The target is acetoin utilization protein AcuB from Bacillota, possibly a single domain of it: MKVKHIMRSRVIAVKPQEEVSTALKIMNENRINGTPVVDDNNKLLGIVVKADIYRFLIAPGHYESCPVDWVMTKDVVTAHPEEDLITAARRLREKMSLHFLW

The starting design is a 94-residue helical minibinder: HLSFSEEDREEEGQALQLILSIVRLVIAQEEDDPEKYDRRVMRLYKAFFRDAMEEGRRRLAALVLRDAADFVREVGNPEARRMLRELLREYRNQ

Predicted complex (target, then binder):
Amino acid sequence: MKVKHIMRSRVIAVKPQEEVSTALKIMNENRINGTPVVDDNNKLLGIVVKADIYRFLIAPGHYESCPVDWVMTKDVVTAHPEEDLITAARRLREKMSLHFLW
Amino acid sequence: HLSFSEEDREEEGQALQLILSIVRLVIAQEEDDPEKYDRRVMRLYKAFFRDAMEEGRRRLAALVLRDAADFVREVGNPEARRMLRELLREYRNQ
């Protein structure tokens, strides 16, 4: 039930209630520009990337203490069958490459 | 003499690492068998590696192999290690 293969190999992720500052620290420490956002059961809720955080922080009233939930992208599509999963991953790669271009 | 910058390739590598993290999370939610989990993850690495090699992007292919090597080291699975060695041979032979 709660013992899943997620502990078998580490996946760097953050929770939606964590502060933007914590997400940035994790990204910097691991030399990555984005992470999945997951709930307490490690279910994928979205993604958060540095470019969106920096854009978020420009606006008045937006602080590094704000939760990741306010900045994350929630439109992440995945598929179940193995062949469909690889196809979905290729589509996500295309979308994320466009997203990372600024 | 102008070409695509190193920044463009770095951003592609960053997107790839994020996608691999996402897919590993999805597989973990669906697959309870450790050996089947490892095999499904290695098939993902193989697909992305071969995509990069077919596109002529050897640096991106090397980044896929580096991430795969980290995964293989963490799970300690001999089958995953053999699959990684196959991809390393493909990389060296092209």
């Amino acid at each position: 039930m709660k013992v899943k293969h997620i502990m078998r190999s580490r996946v760097i992720a953050v929770k939606p209630q964590e502060e933007v500052s914590t997400a940035l620290k994790i990204m910097n420490e691991n030399r990555i520009n984005g992470t999945p956002v997951v709930d307490d059961n490690n279910k994928l809720l979205g993604i958060v990337v540095k470019a969106d955080i920096y854009r978020f922080l420009i606006a008045p009233g937006h602080y590094e203490s704000c939760p990741v939930d306010w900045v994350m992208t929630k439109d992440v599509v995945t598929a179940h069958p193995e062949e469909d999963l690889i196809t979905a991953a290729r589509r996500l790669r295309e979308k994320m490459s466009l997203h990372f271009l600024w | 003499h102008l070409s695509f910058s190193e920044e463009d390739r770095e951003e592609e590598g960053q997107a790839l690492q994020l996608i691999l993290s996402i897919v590993r999370l999805v597989i973990a939610q669906e697959e309870d068998d450790p050996e089947k989990y490892d095999r499904r993850v290695m098939r993902l690495y193989k697909a992305f590696f071969r995509d990069a090699m077919e596109e002529g992007r050897r640096r991106l292919a090397a980044l896929v192999l580096r991430d795969a090597a980290d995964f293989v080291r963490e799970v300690g699975n001999p089958e995953a290690r053999r699959m990684l060695r196959e991809l390393l041979r493909e990389y060296r032979n092209q």

The site on the target spans a helical face from Leu85 to Phe100, strands carrying Pro36 and Ile47, and loops including Arg8 to Val11 and Arg31 to Asn33. All structures and outcomes here are computed, and none has been confirmed by experiment.

The first mutant is p.Glu11Asp/p.Leu18Ile. In the binder's first helix, Glu11 rests on target Phe100, and Leu18 on target Gly34, Thr35, Pro36, Ile47 and Met96. Modelled in complex, this variant seems a far weaker binder. No reliable placement emerges, so neither swap can be singled out.

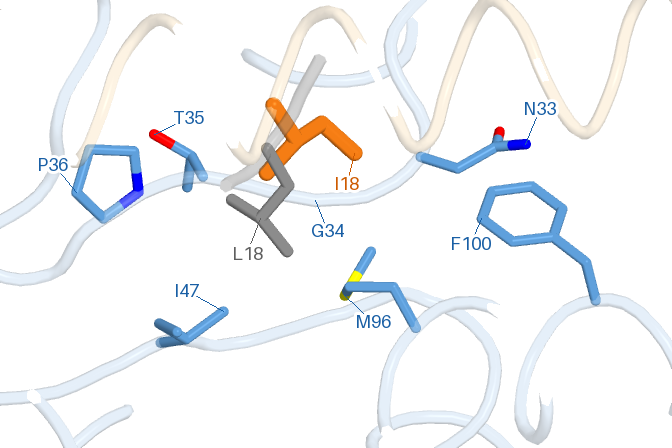
Binder p.Leu18Ile near target Pro36, Ile47 and Met96, with the old side chain gray, the new one orange and target residues blue. Throughout, dashed lines are the polar contacts of just the one model drawn; a bond that most other predictions lack is treated as absent in the text.

In the second helix, p.Leu44Val shortens a binder residue that grazes target Ala89. Predicted binding is tentatively improved, and the swap is kept. Valine brushes target Ile86 instead; such light contacts do not explain the gain.

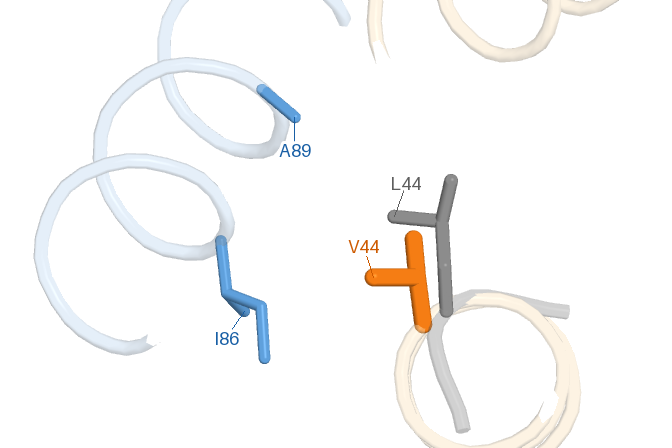
Binder p.Leu44Val with target Ile86 and Ala89.

In p.Ile27Val/p.Leu60Tyr, binder Ile27 lies against target Leu85, while Leu60, in the third helix, just reaches target Arg93. The model suggests tighter binding, and both swaps join the best design so far. Val27 retains its contact, Tyr60 leans on Arg93, and binder Val44 and Ala47 settle against target Leu85 and Ile86. Closer packing may outweigh the loss of salt bridges to target Glu82 and Arg93.

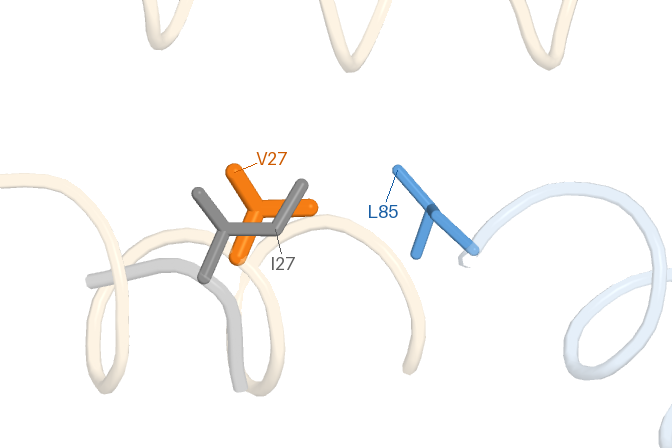
Binder p.Ile27Val with target Leu85.

Mutant p.Glu11Arg/p.Ile22Val alters binder Glu11, now skimming target Phe100 and Trp102, and Ile22, nestled among target Pro36, Leu44, Ile47 and Leu92. The modelled variant seems no different as a binder and is set aside. Arg11 meets target Leu101, and Val22 gives up only Ile47, perhaps leaving enough hydrophobic contact.

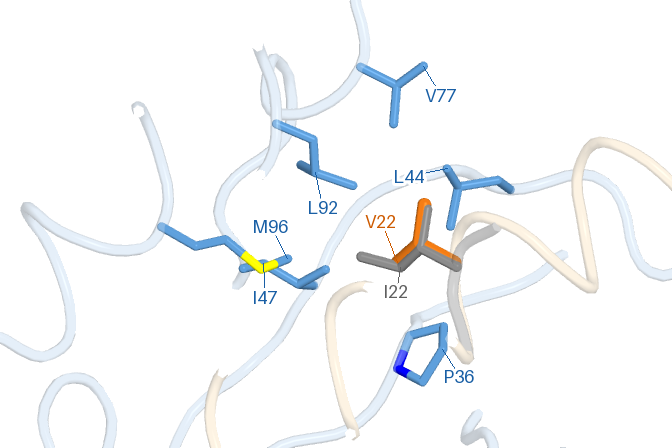
Binder p.Ile22Val among target Pro36, Leu44, Ile47 and Leu92.

Mutant p.Ile22Phe/p.Phe48Tyr changes that same isoleucine and binder Phe48, which covers target Ala89, Arg90 and Arg93. Predicted binding is much reduced. Phe22 leaves target Pro36 and reaches Gly46, Val76 and Val77, while Tyr48 hydrogen-bonds to the Ala89 backbone but loses Arg90. Either enlargement could disturb the fit.

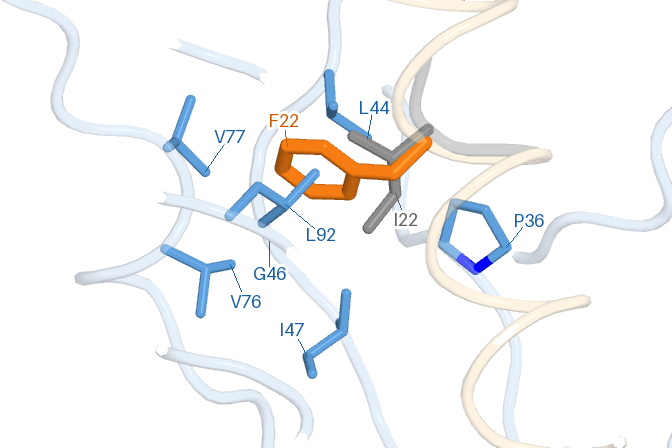
Binder p.Ile22Phe among target Leu44, Ile47, Val76 and Leu92.

In p.Leu18Trp/p.Glu74Gln, binder Leu18 bridges the target's strands and helix, and Glu74, in the third helix, lies along target Ser9 and Arg10, hydrogen-bonding to the latter's backbone. The model suggests far looser binding. Trp18 trades target Pro36 and Ile47 for Val49, Gln74 loses the hydrogen bond, and binder Gln14 lets go of target Asn33. The indole may be too bulky, though the lost charge could also matter.

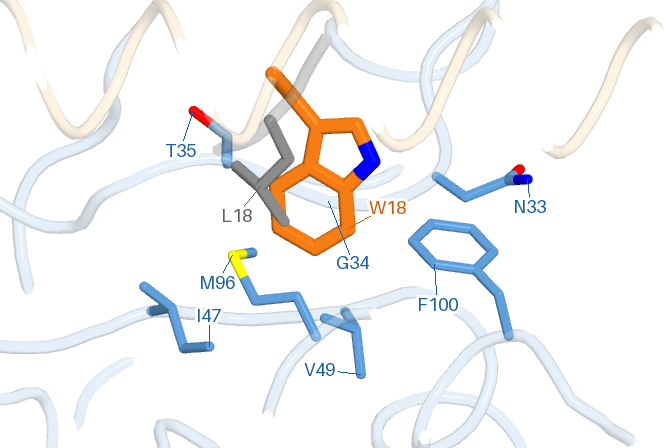
Binder p.Leu18Trp among target Gly34, Val49, Met96 and Phe100.

Mutant p.Leu18Val/p.Glu74Ser shrinks the same two residues. In the model, it appears a weaker binder. Val18 no longer reaches target Thr35, Pro36 or Phe100, Ser74 makes no hydrogen bond, and binder Gln14 loses its backbone partners. Leucine's shape may suit this hollow best, although position 18 never changes alone.

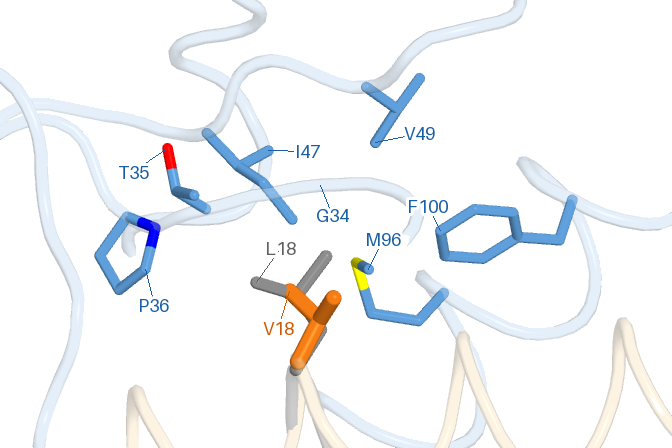
Binder p.Leu18Val among target Gly34, Ile47 and Met96.

In p.Ile19Thr/p.Asp67Gln, binder Ile19 touches target Leu92, Arg93 and Met96, while Asp67, in the third helix, has no lasting partner. Computed binding is tentatively improved, and both swaps are carried forward. Thr19 keeps Leu92 and Arg93, Gln67 stays free, and binder Ala15 and Gln14 gain target Met96 and Phe100, respectively. A smaller residue at 19 may let the helix sit closer, but its share is not isolated.

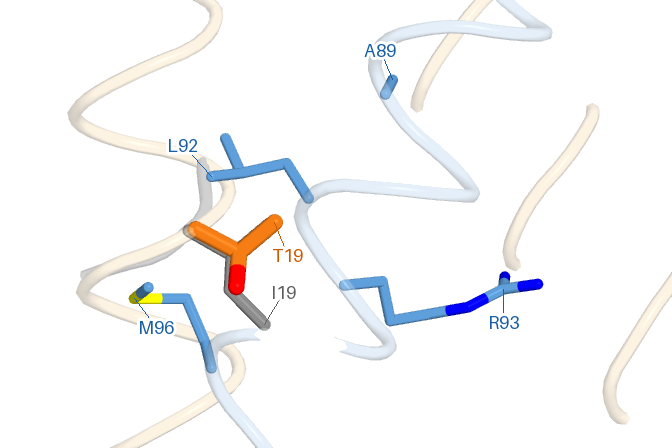
Binder p.Ile19Thr near target Leu92, Arg93 and Met96.

Mutant p.Glu11Val/p.Ser21Ile replaces lightly engaged binder residues: Glu11 by target Asn33 and Phe100, and Ser21 by target Val11 and Pro36. The modelled complex suggests much looser binding. The new valine meets Phe100, and Ile21 presses on target Ile32 and Pro36, but binder Leu18 loses Pro36 and Gln14 its bond to target Arg31. Added bulk at 21 may displace these neighbours.

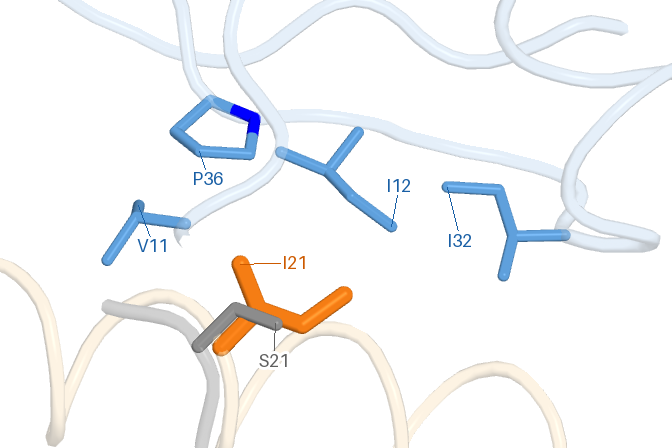
Binder p.Ser21Ile near target Val11, Ile32 and Pro36.

The swap p.Arg40Lys keeps the charge of a second-helix residue that grazes target Leu85. The modelled variant seems a far weaker binder. Lysine finds no steady partner, and hydrogen bonds from binder Arg24 and Gln29 to the backbone of target Arg10 and Asn41 vanish. Arginine may support the binder's shape, since its own contact hardly explains the drop.

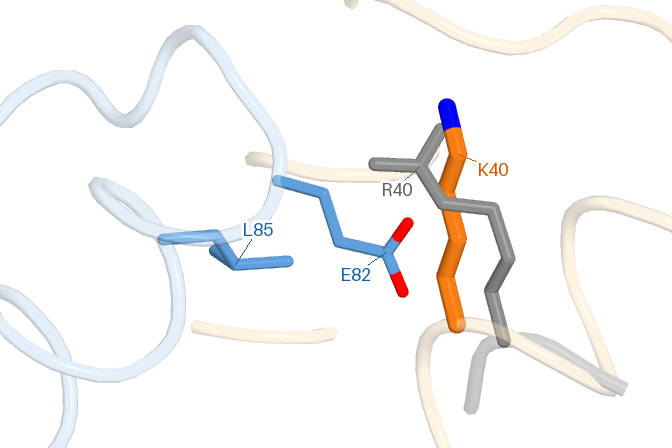
Binder p.Arg40Lys near target Glu82 and Leu85.

Mutant p.Asp32Lys/p.Asn93Ala changes a binder loop and the fourth helix, at positions without steady target contact. Predicted binding is about unchanged, and neither swap is kept. The new residues also stay clear of the target, which probably explains the tolerance.

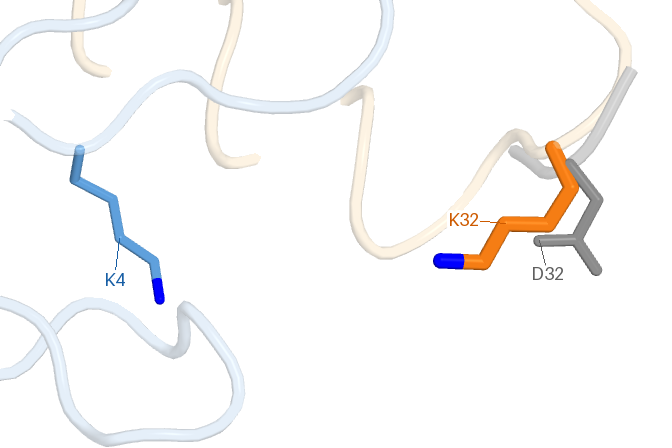
Binder p.Asp32Lys near target Lys4.

The swap p.Ala15Tyr enlarges a binder residue tucked against target Met96 and Phe100. The model suggests looser binding. Tyrosine touches only Phe100, which binder Gln14 and Leu18 both lose, so the ring probably crowds them out.

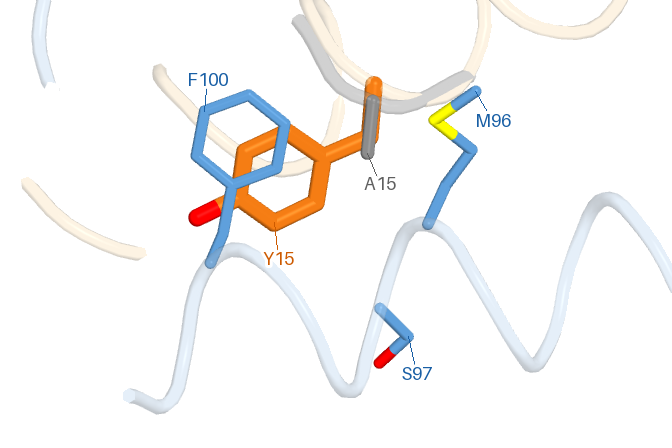
Binder p.Ala15Tyr near target Met96 and Phe100.

In p.Gln14Val/p.Glu74Arg, binder Gln14 hydrogen-bonds to the backbone of target Arg31 and Asn33, and Glu74 to that of Arg10. As modelled, this variant looks a much weaker binder. Those bonds disappear and the binder shifts position. Valine's side chain cannot hydrogen-bond, and Arg74 brings positive charge to an arginine-rich loop, so both may contribute.

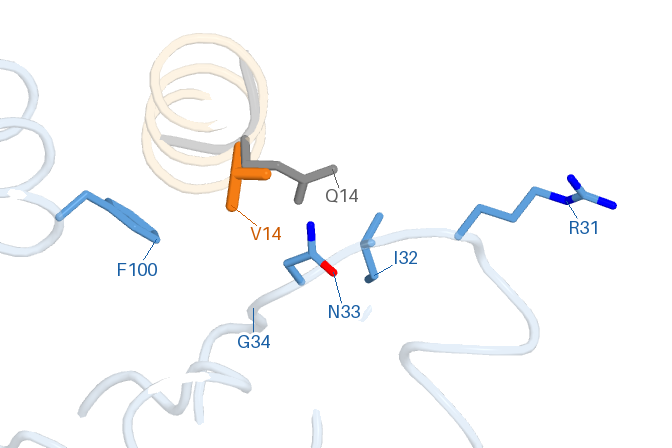
Binder p.Gln14Val near target Arg31, Asn33 and Phe100.

The swap p.Glu11Thr acts alone on the binder residue skimming target Asn33 and Phe100. Computed binding is essentially unchanged, and glutamate stays. Threonine rests on Phe100, suggesting that this edge position does not need its charge.

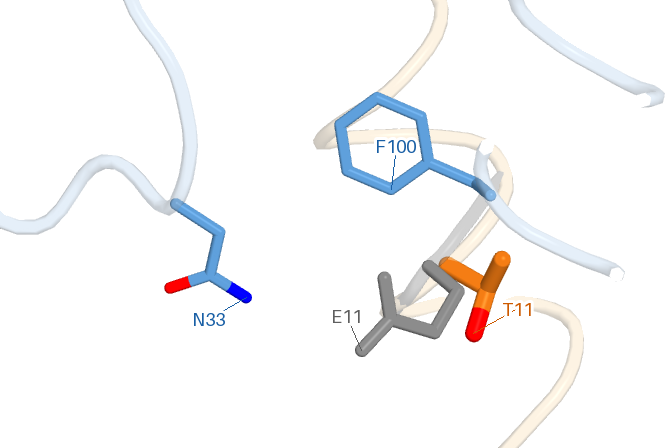
Binder p.Glu11Thr with target Asn33 and Phe100.

Mutant p.Gln14Val/p.Asp38Tyr replaces the backbone-bonding glutamine and binder Asp38, which forms a salt bridge with target Arg8. The modelled complex suggests far looser binding. Val14 keeps only packing against target Asn33 and Phe100, and Tyr38 merely brushes target Ile6 and Met7. Losing both polar anchors is the likely cost.

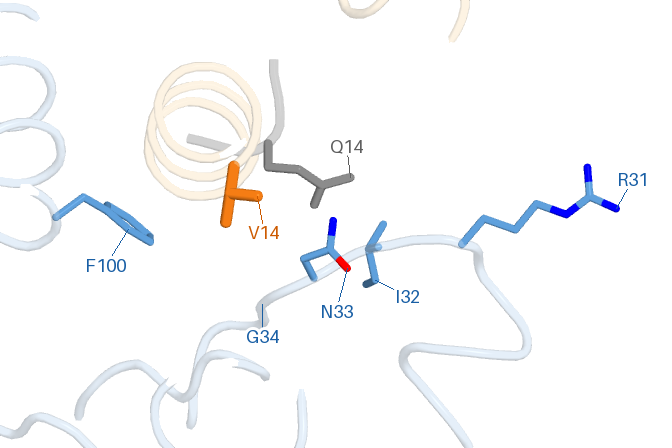
Binder p.Gln14Val beside target Arg31, Ile32 and Asn33.

In p.Glu11Met/p.Ala47Tyr, binder Glu11 lies by target Phe100, and Ala47 sits on target Ile86. The modelled variant seems a weaker binder. Met11 meets Phe100 and Tyr47 extends to target Arg90, but binder Asp51 loses its salt bridge to that arginine and Arg24 its bonds to target Ser9 and Arg10. Since position 11 accepts threonine, the tyrosine is the likelier cause.

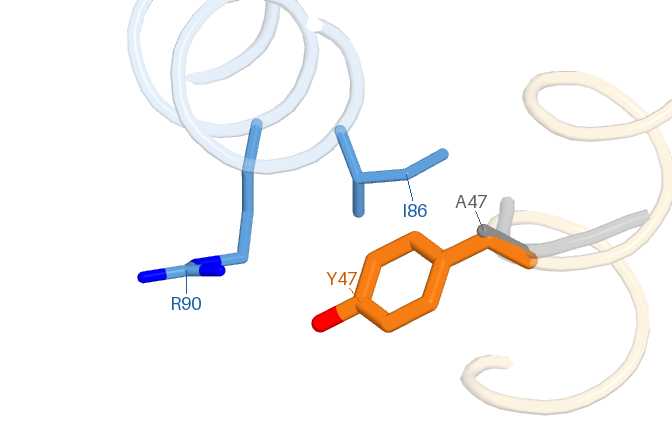
Binder p.Ala47Tyr with target Ile86 and Arg90.

The best design overall, p.Ile19Thr/p.Ile27Val/p.Leu44Val/p.Leu60Tyr/p.Asp67Gln, has a confidently modelled interface and is predicted to bind far better than the start: HLSFSEEDREEEGQALQLTLSIVRLVVAQEEDDPEKYDRRVMRVYKAFFRDAMEEGRRRYAALVLRQAADFVREVGNPEARRMLRELLREYRNQ

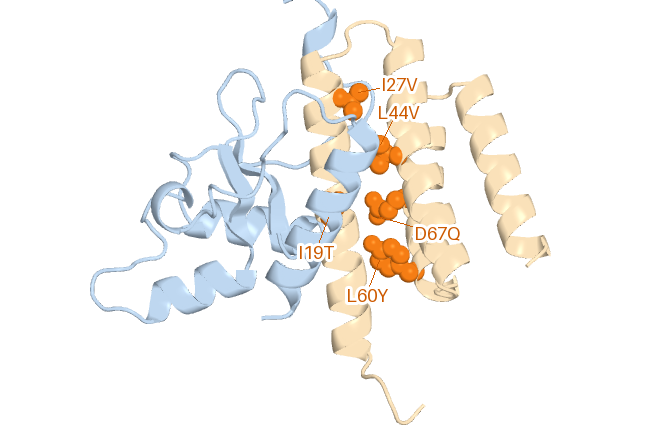
The final complex, with the target pale blue, the binder pale orange and side chains that differ from the start as orange spheres.

Against this target, the predictions favor a hydrophobic centre of modest side chains: binder Leu18, Ile22 or perhaps valine there, and Leu25 around target Pro36, with Ala15 against target Met96 and Phe100. Along the target's helix, they favor compact binder residues, Thr19, Val27, Val44 and Ala47, beside the ring of Phe48.

Around this centre, the predictions favor binder Gln14, Arg24, Gln29 and Glu74 hydrogen-bonding to the target's loop backbones, and the acids Asp38 and Asp51 pairing with target Arg8, Arg90 and Arg93. Binder Arg40 is best retained despite its slight contact, whereas positions 11, 32 and 93 allow some variety. The changes to avoid are a large ring at binder position 15 and, on the less certain evidence of paired swaps, replacing Leu18, adding bulk at 21, 22 or 47, or giving up the polar anchors at 14, 38 and 74.